The target is a bacterial hemerythrin-like domain-containing protein.

Target sequence: MTVITFDDNLITGNKTIDEQHKELIDRIQQFVSACESEDARVKAIKMLDYLDEYTEFHFKEEEKLQKDVGYPGLEEHIKKHEEFRHTVKVLYDYLDENEGPDEKFMEQVKINVIDWLFGHIKTFDRSVAEYINIYDNPDRL

Starting binder sequence: MSEEEKLEIEISEQEVMLGRMMAMLYVLIVKIKASKELDEKIKEAEELIDLMENFLEDGGKTISFDEIKEKFEEFMESYKKFMRNN

The predicted pose of the binder on its target:
């Protein structure tokens, strides 16, 4: 079955960011598992709620961190978070309009949730973590 | 290792490197703004970040990773040289 793992390239080096990313990935795994299970439509909606709740928490915490440290890329990061919120809405609409997650739905989850999030973590979230680390340790530049 | 797997690893490594480059540019932008003497350098750094974001959006269709890396290295050399002489 589909297994999502937290690999080393997802580690940013910021403890709080990395802990939240691990929880986020765990919830994505639960969502994917629900989509591949019996009674998948009901379970997928339930796990999408569970994922969405933590995603909103994580985005709020991350944007607050960026504001607190004066990270210049906050506006672009907020736009990226808005893209993901749109994706979540599209997934809800799909589940409302269809009898459950099918192959087409799972392809969208892979592209717009899993692959999107991994790329976001590796690049944009890493930029935040590295910015903080360089700012605190200027010799590392 | 399959060709597809090799490509995925390469893309993943490029994404990590772009994140580090973005962080370095953002730190320099903050330092330069504090000085008020290097408005041109701020503009160059912001343009590089824009190129990196475009690469991430279209997967290198309009500009390649190697081109971005070369421009980044040229900028960093130019910045270091300027700061040493000032």
């Amino acid at each position: 079955m589909t297994v999502i793992t937290f690999d080393d390239n997802l580690i940013t080096g910021n403890k709080t960011i990395d802990e939240q990313h691990k929880e986020l990935i765990d919830r994505i795994q639960q969502f994917v598992s629900a989509c591949e299970s019996e009674d998948a439509r009901v379970k997928a909606i339930k796990m999408l709620d569970y994922l969405d709740e933590y995603t909103e928490f994580h985005f709020k915490e991350e944007e607050k961190l960026q504001k607190d440290v004066g990270y210049p890329g906050l506006e672009e990061h907020i736009k990226k978070h808005e893209e993901f919120r749109h994706t979540v809405k599209v997934l809800y609409d799909y589940l409302d309009e269809n009898e459950g997650p099918d192959e087409k739905f799972m392809e969208q989850v892979k592209i717009n949730v899993i692959d999107w999030l991994f790329g976001h973590i590796k690049t944009f979230d890493r930029s935040v973590a590295e910015y903080i680390n360089i700012y605190d340790n200027p010799d590392r530049l | 290792m399959s060709e597809e797997e090799k490509l995925e690893i390469e893309i993943s490594e490029q994404e990590v490197m772009l994140g580090r480059m973005m962080a370095m540019l953002y730190v320099l932008i903050v330092k330069i703004k504090a000085s008020k003497e290097l408005d041109e350098k701020i503009k160059e750094a912001e343009e590089l970040i824009d190129l990196m974001e475009n690469f991430l959006e279209d997967g290198g269709k309009t500009i390649s990773f190697d081109e971005i890396k070369e421009k980044f290295e040229e900028f960093m050399e130019s910045y270091k040289k300027f700061m040493r002489n000032n």

Every structure and binding change described here is a computer prediction, not a measurement.

Q: The starting binder is our reference. Its Arg20 forms a salt bridge with target Glu130 near like-charged Arg126, and its Glu53 touches target Phe124 near like-charged Glu76. What happens with tyrosine in place of Arg20 and lysine in place of Glu53?

A: Predicted affinity is about the same, so the reference stays. Tyr20 hydrogen-bonds to target Arg126, and Lys53 pairs with target Glu76. One salt bridge is traded for another, so the effects may cancel.

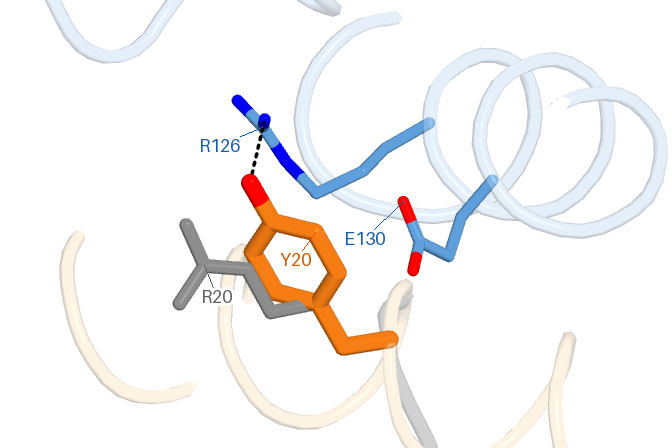
Tyrosine (orange) in place of binder Arg20 (gray), with target Arg126 and Glu130 (blue). Here and below, any dashes link polar atoms that lie close in one sampled model; the discussion ignores those that don't recur across predictions.

Q: Binder Ser12 hydrogen-bonds to target Asn9 and Lys122, while binder Tyr26 rests against target Tyr71, Pro72, Gly73 and Tyr131. How about glutamate in place of Ser12 and methionine in place of Tyr26?

A: Predicted binding is weaker. The mutant cannot be placed reliably on the target, so its contacts are unknown. A flexible methionine may substitute poorly for a broad ring, though either mutation could be responsible.

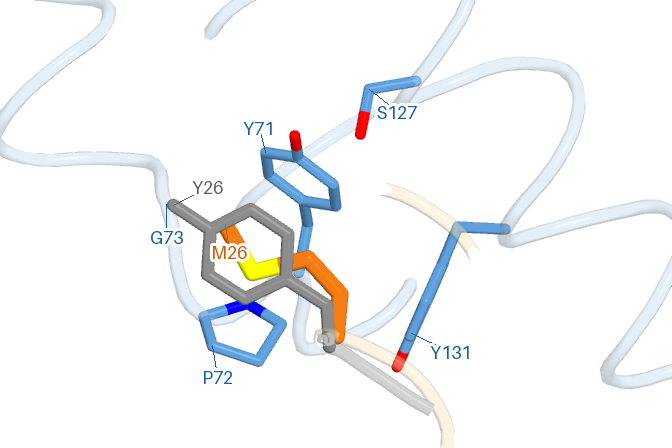
Methionine in place of binder Tyr26, beside target Tyr71, Pro72, Gly73 and Tyr131.

Q: Binder Glu15 has a backbone hydrogen bond with target Thr123. Binder Ala23 has one with target Ser127 and also touches Glu130 and Tyr131. What follows from lysine in place of Glu15 and threonine in place of Ala23?

A: The predicted effect is negative. No dependable binding geometry emerges; perhaps branched threonine crowds the target helix.

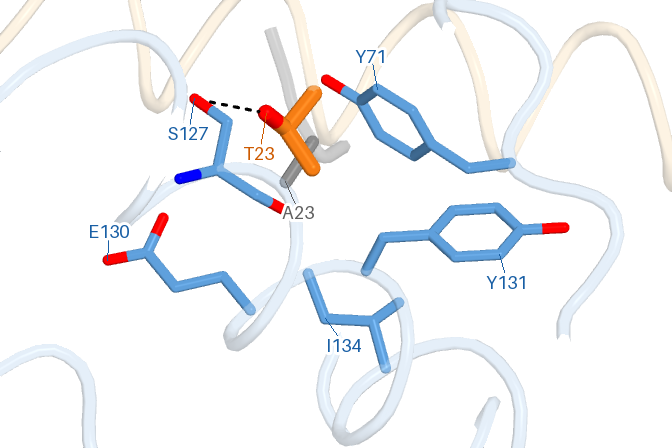
Threonine in place of binder Ala23, near target Ser127, Glu130 and Tyr131.

Q: Take the same two binder positions, facing target Thr123 and Ser127. What about lysine in place of both Glu15 and Ala23?

A: Predicted affinity is lower, and the binder's placement is uncertain. A long, charged chain may not fit where alanine's methyl group sits, although this mutant shares Lys15 with the previous one.

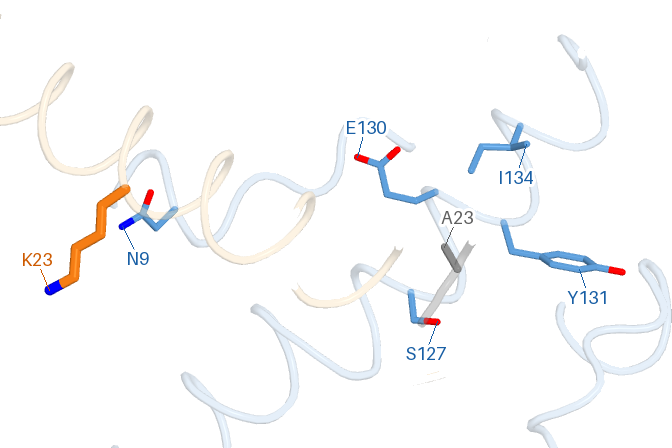
Lysine in place of binder Ala23, overlaid on the reference pose by target Ser127, Glu130 and Tyr131.

Q: Binder Val16 touches target Asn9, Lys122 and Arg126, and its neighbour Glu15 meets target Thr123. What do threonine in place of Glu15 and tryptophan in place of Val16 do?

A: The modelled interaction gets weaker. There is no trustworthy structure to inspect, but tryptophan may be too large for valine's space.

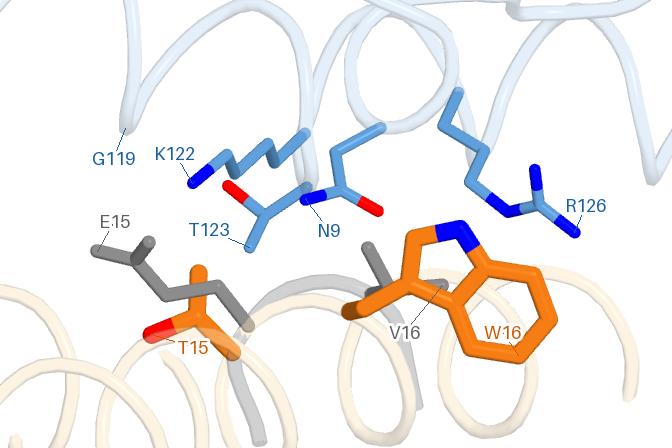
Tryptophan in place of binder Val16 and threonine in place of Glu15, with target Asn9, Lys122, Thr123 and Arg126.

Q: Binder Ala23 and Val27 both touch target Tyr131, and Val27 also reaches target Ile134. How does a mutant fare with tyrosine in place of Ala23 and tryptophan in place of Val27?

A: It shows a predicted loss, with no settled position on the target. Two large rings a helical turn apart could hold the binder away from the target helix.

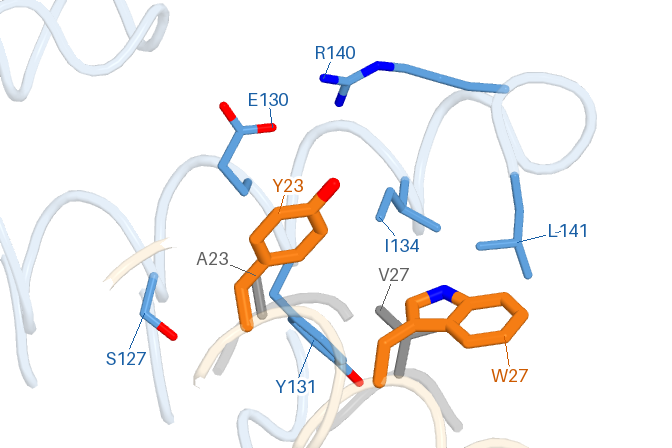
Tyrosine in place of binder Ala23 and tryptophan in place of Val27, facing target Ser127, Tyr131 and Ile134.

Q: Return to binder Ser12, by target Asn9 and Lys122, and binder Tyr26, on the target loop around Pro72. What comes of tryptophan in place of Ser12 and lysine in place of Tyr26?

A: Predicted binding is weaker, and the new contacts cannot be read with confidence. Losing serine's hydrogen bonds, tyrosine's ring packing or both is a plausible cause.

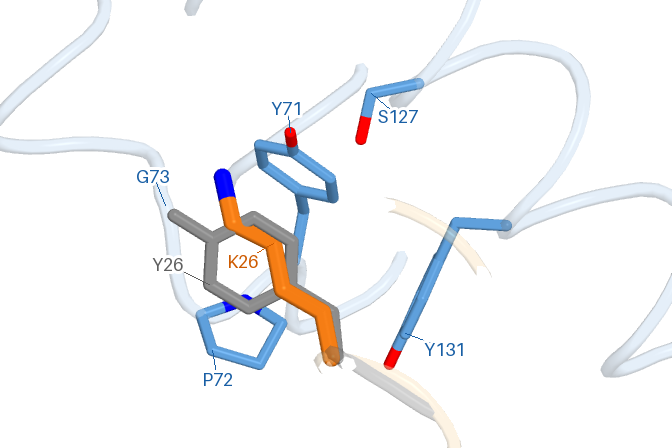
Lysine in place of binder Tyr26, overlaid on the reference pose by target Tyr71, Pro72 and Tyr131.

Q: Binder Val30 lies against target Pro72, Tyr131 and Tyr135, far along the helix from Ser12 and its target partners Asn9 and Lys122. What about tyrosine in place of Ser12 and glutamine in place of Val30?

A: The predicted effect is negative. The arrangement of the complex is unclear, but tyrosine may crowd a small polar site, and glutamine's amide may suit a largely nonpolar patch poorly.

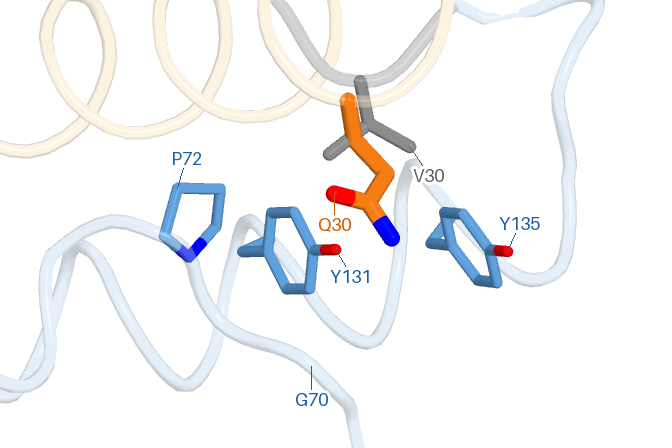
Glutamine in place of binder Val30, among target Pro72, Tyr131 and Tyr135.

Q: Binder Glu15 has its backbone hydrogen bond with target Thr123, whereas binder Ala34 makes no lasting target contact. What happens with glutamine in place of Glu15 and lysine in place of Ala34?

A: Predicted affinity is higher, and this mutant becomes the reference. Gln15 now packs against target Thr123, while binder Arg20 loses its salt bridge to target Glu130. These contacts do not readily explain the gain. Both mutations make the binder less negative, which may help, but neither is tested alone.

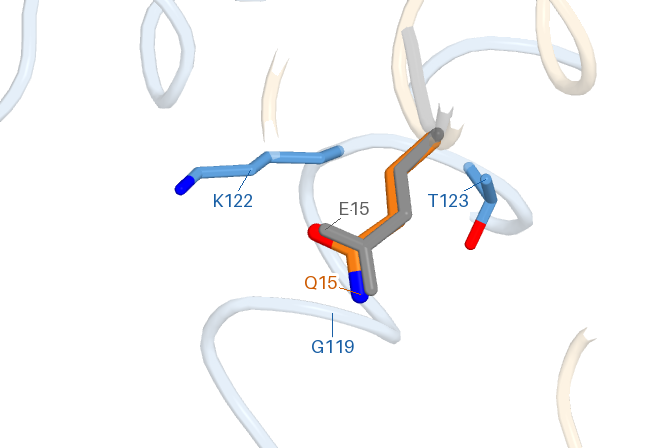
Glutamine in place of binder Glu15, with target Gly119, Lys122 and Thr123.

Q: Binder Glu13 only grazes target Asn9, while binder Ala23 nestles against target Ser127, Glu130 and Tyr131. What do you expect from aspartate in place of Glu13 and glutamate in place of Ala23?

A: There is a large predicted loss, with no reliable bound structure. Glutamate at position 23 would bring both bulk and negative charge next to target Glu130, making it the likelier cause.

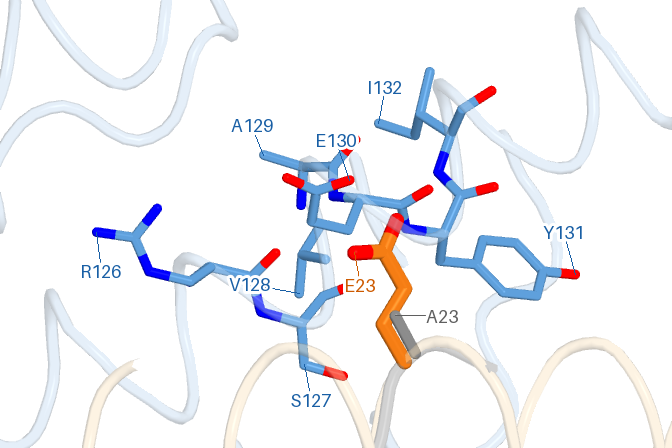
Glutamate in place of binder Ala23, overlaid on the reference pose by target Ser127, Glu130 and Tyr131.

Q: Binder Arg20 and Ala23 both lean on target Glu130. How about asparagine in place of Arg20 and histidine in place of Ala23?

A: The modelled interaction gets much weaker, and the docking is uncertain. Histidine's ring may overfill alanine's space, while the shorter asparagine may fail to reach the target.

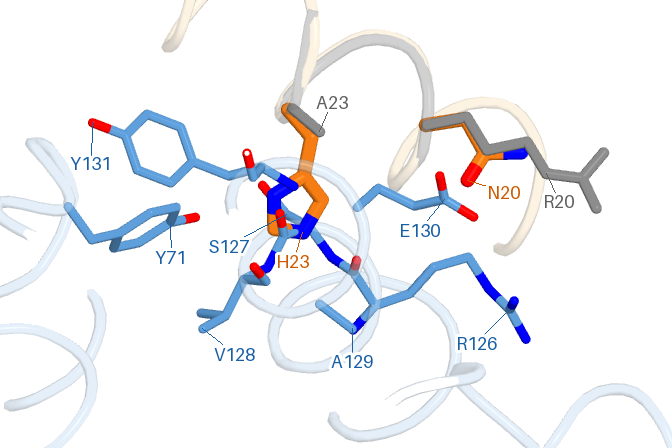
Histidine in place of binder Ala23 and asparagine in place of Arg20, overlaid on the reference pose by target Arg126, Ser127 and Glu130.

Q: Binder Ser12 hydrogen-bonds to target Asn9 and Lys122, while Met76, in the binder's third helix, has no regular target partner. What follows from glutamine in place of Ser12 and glycine in place of Met76?

A: Predicted affinity is far lower, with no dependable picture of the complex. Glutamine may be too long to reproduce serine's bonds, and glycine could destabilize the binder's own helix.

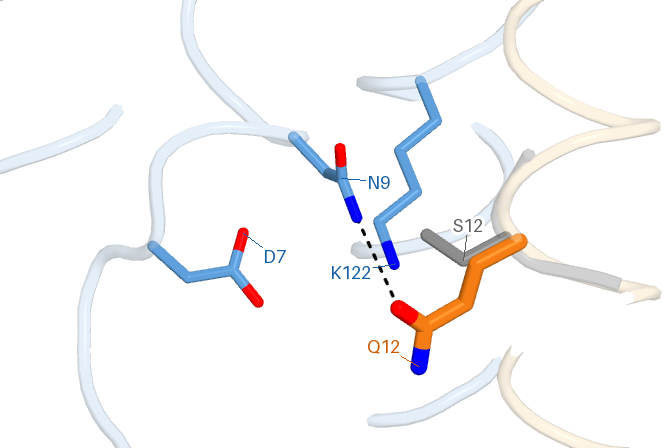
Glutamine in place of binder Ser12, near target Asp7, Asn9 and Lys122.

Q: Binder Gln14 has no consistent target contact, and binder Glu53 touches target Phe124 close to the target's acidic Glu76. What do histidine in place of Gln14 and methionine in place of Glu53 do?

A: Predicted binding is stronger, and both mutations join the reference. Met53 packs against target Glu76 and Phe124, while binder Val16 loses touch with target Asn9. Exchanging charge repulsion for nonpolar packing plausibly helps, though His14 may contribute. The earlier Lys53 also removes that repulsion, but its companion Tyr20 could mask a benefit.

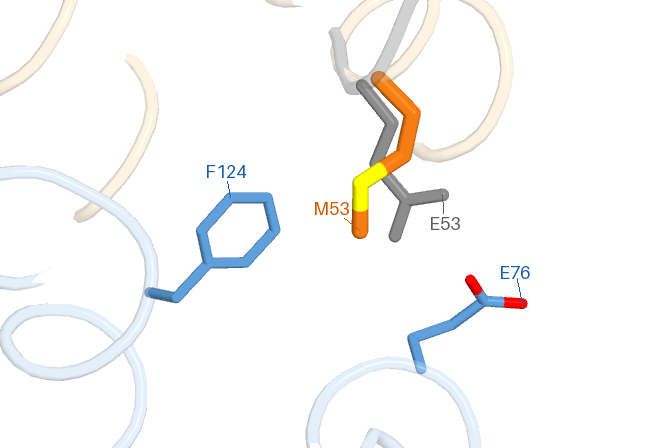
Methionine in place of binder Glu53, beside target Glu76 and Phe124.

Q: Binder Gly19 lightly brushes target Lys122, Thr123 and Ser127, and binder Lys31 just reaches target Pro138 and Leu141. What about proline in place of Gly19 and alanine in place of Lys31?

A: The predicted effect is strongly negative, and no convincing placement results. Proline lacks the backbone amide hydrogen that a helix relies on, so it may distort the main binding helix. The share due to Ala31 is unknown.

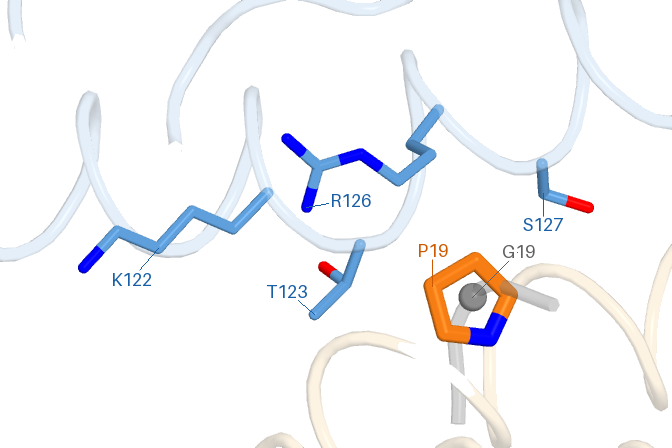
Proline in place of binder Gly19, facing target Lys122, Thr123, Arg126 and Ser127.

Q: In the reference, Arg20 touches target Glu130 near Arg126, and binder Val30 touches target Pro72 and Tyr131. What comes of phenylalanine in place of Arg20 and tyrosine in place of Val30?

A: The result is a predicted loss. Phe20 lies against target Arg126 and Glu130, and Tyr30 meets target Tyr135 instead of valine's partners. Binder Val27 and Ile29 gain contacts with target Leu141 and Pro72, respectively. These apparently fail to make up for losing valine's fit, arginine's charge or both.

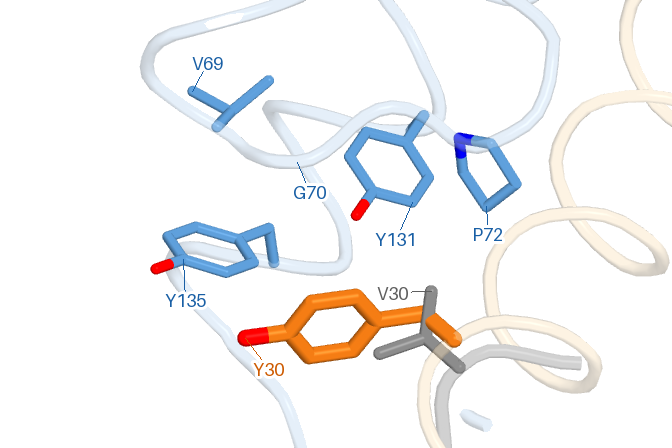
Tyrosine in place of binder Val30, with target Pro72, Tyr131 and Tyr135.

Q: Neither Glu37, in a binder loop, nor Asp39, in its second helix, keeps contact with the target. What happens with glycine in place of Glu37 and glutamate in place of Asp39?

A: Predicted affinity is much higher, and this mutant becomes the reference. Neither new residue steadily touches the target, and binder Met22 loses contact with target Phe124, so the contacts do not explain the gain. Glycine might ease the turn between helices, but the two mutations cannot be separated.

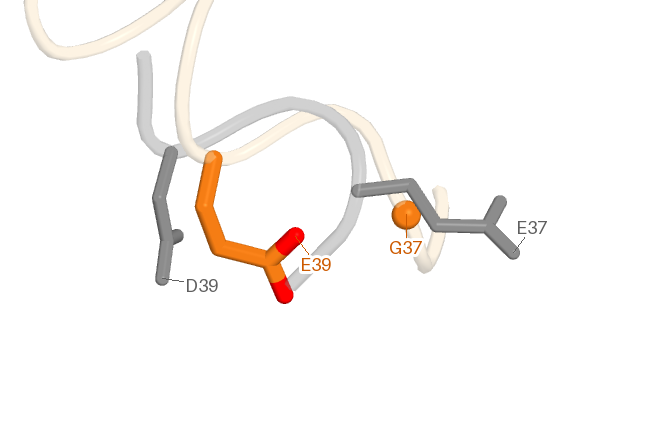
Glycine in place of binder Glu37 and glutamate in place of Asp39, with no target residue near enough to show.

This last reference is the best design overall, with predicted binding far stronger than at the start. It carries His14, Gln15, Lys34, Gly37, Glu39 and Met53.

Final binder sequence: MSEEEKLEIEISEHQVMLGRMMAMLYVLIVKIKKSKGLEEKIKEAEELIDLMMNFLEDGGKTISFDEIKEKFEEFMESYKKFMRNN

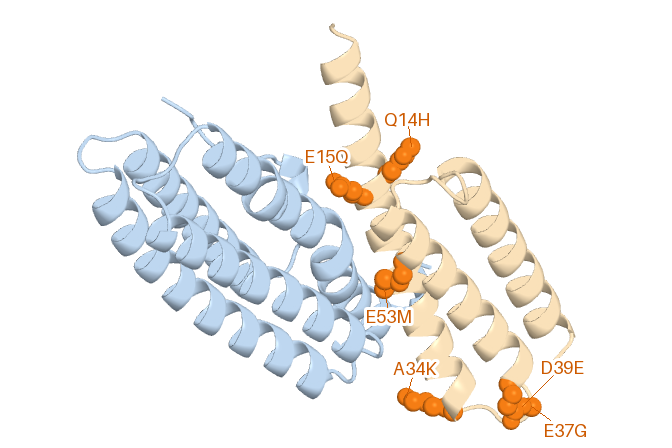
The whole final complex, with the target pale blue, the binder pale orange and side chains that differ from the start as orange spheres.

So what does this target want from a binder? The predictions favor a first helix that fits closely: small, polar Ser12 by target Asn9 and Lys122, compact Val16 beside it, and tiny Ala23 against target Ser127, Glu130 and Tyr131. Further along, they favor aromatic Tyr26 on the target loop around Pro72, with modest, nonpolar Val27 and Val30 around target Tyr131. In the final model, the binder's neutral Gln15 has a backbone hydrogen bond with target Thr123, and its Arg20 again pairs with target Glu130.

On the binder's second helix, the favored design sets nonpolar Met53 and Leu56 against target Phe124 and pairs Glu57 with target Lys80. The predictions argue against enlarging binder positions 12, 16, 23, 27 or 30, removing the ring at 26, or introducing helix breakers within helices. They also reward some changes outside the interface. Because the mutations all come in pairs, these preferences are inferences, best supported at Ser12 and Ala23, where every replacement tried accompanies a predicted loss.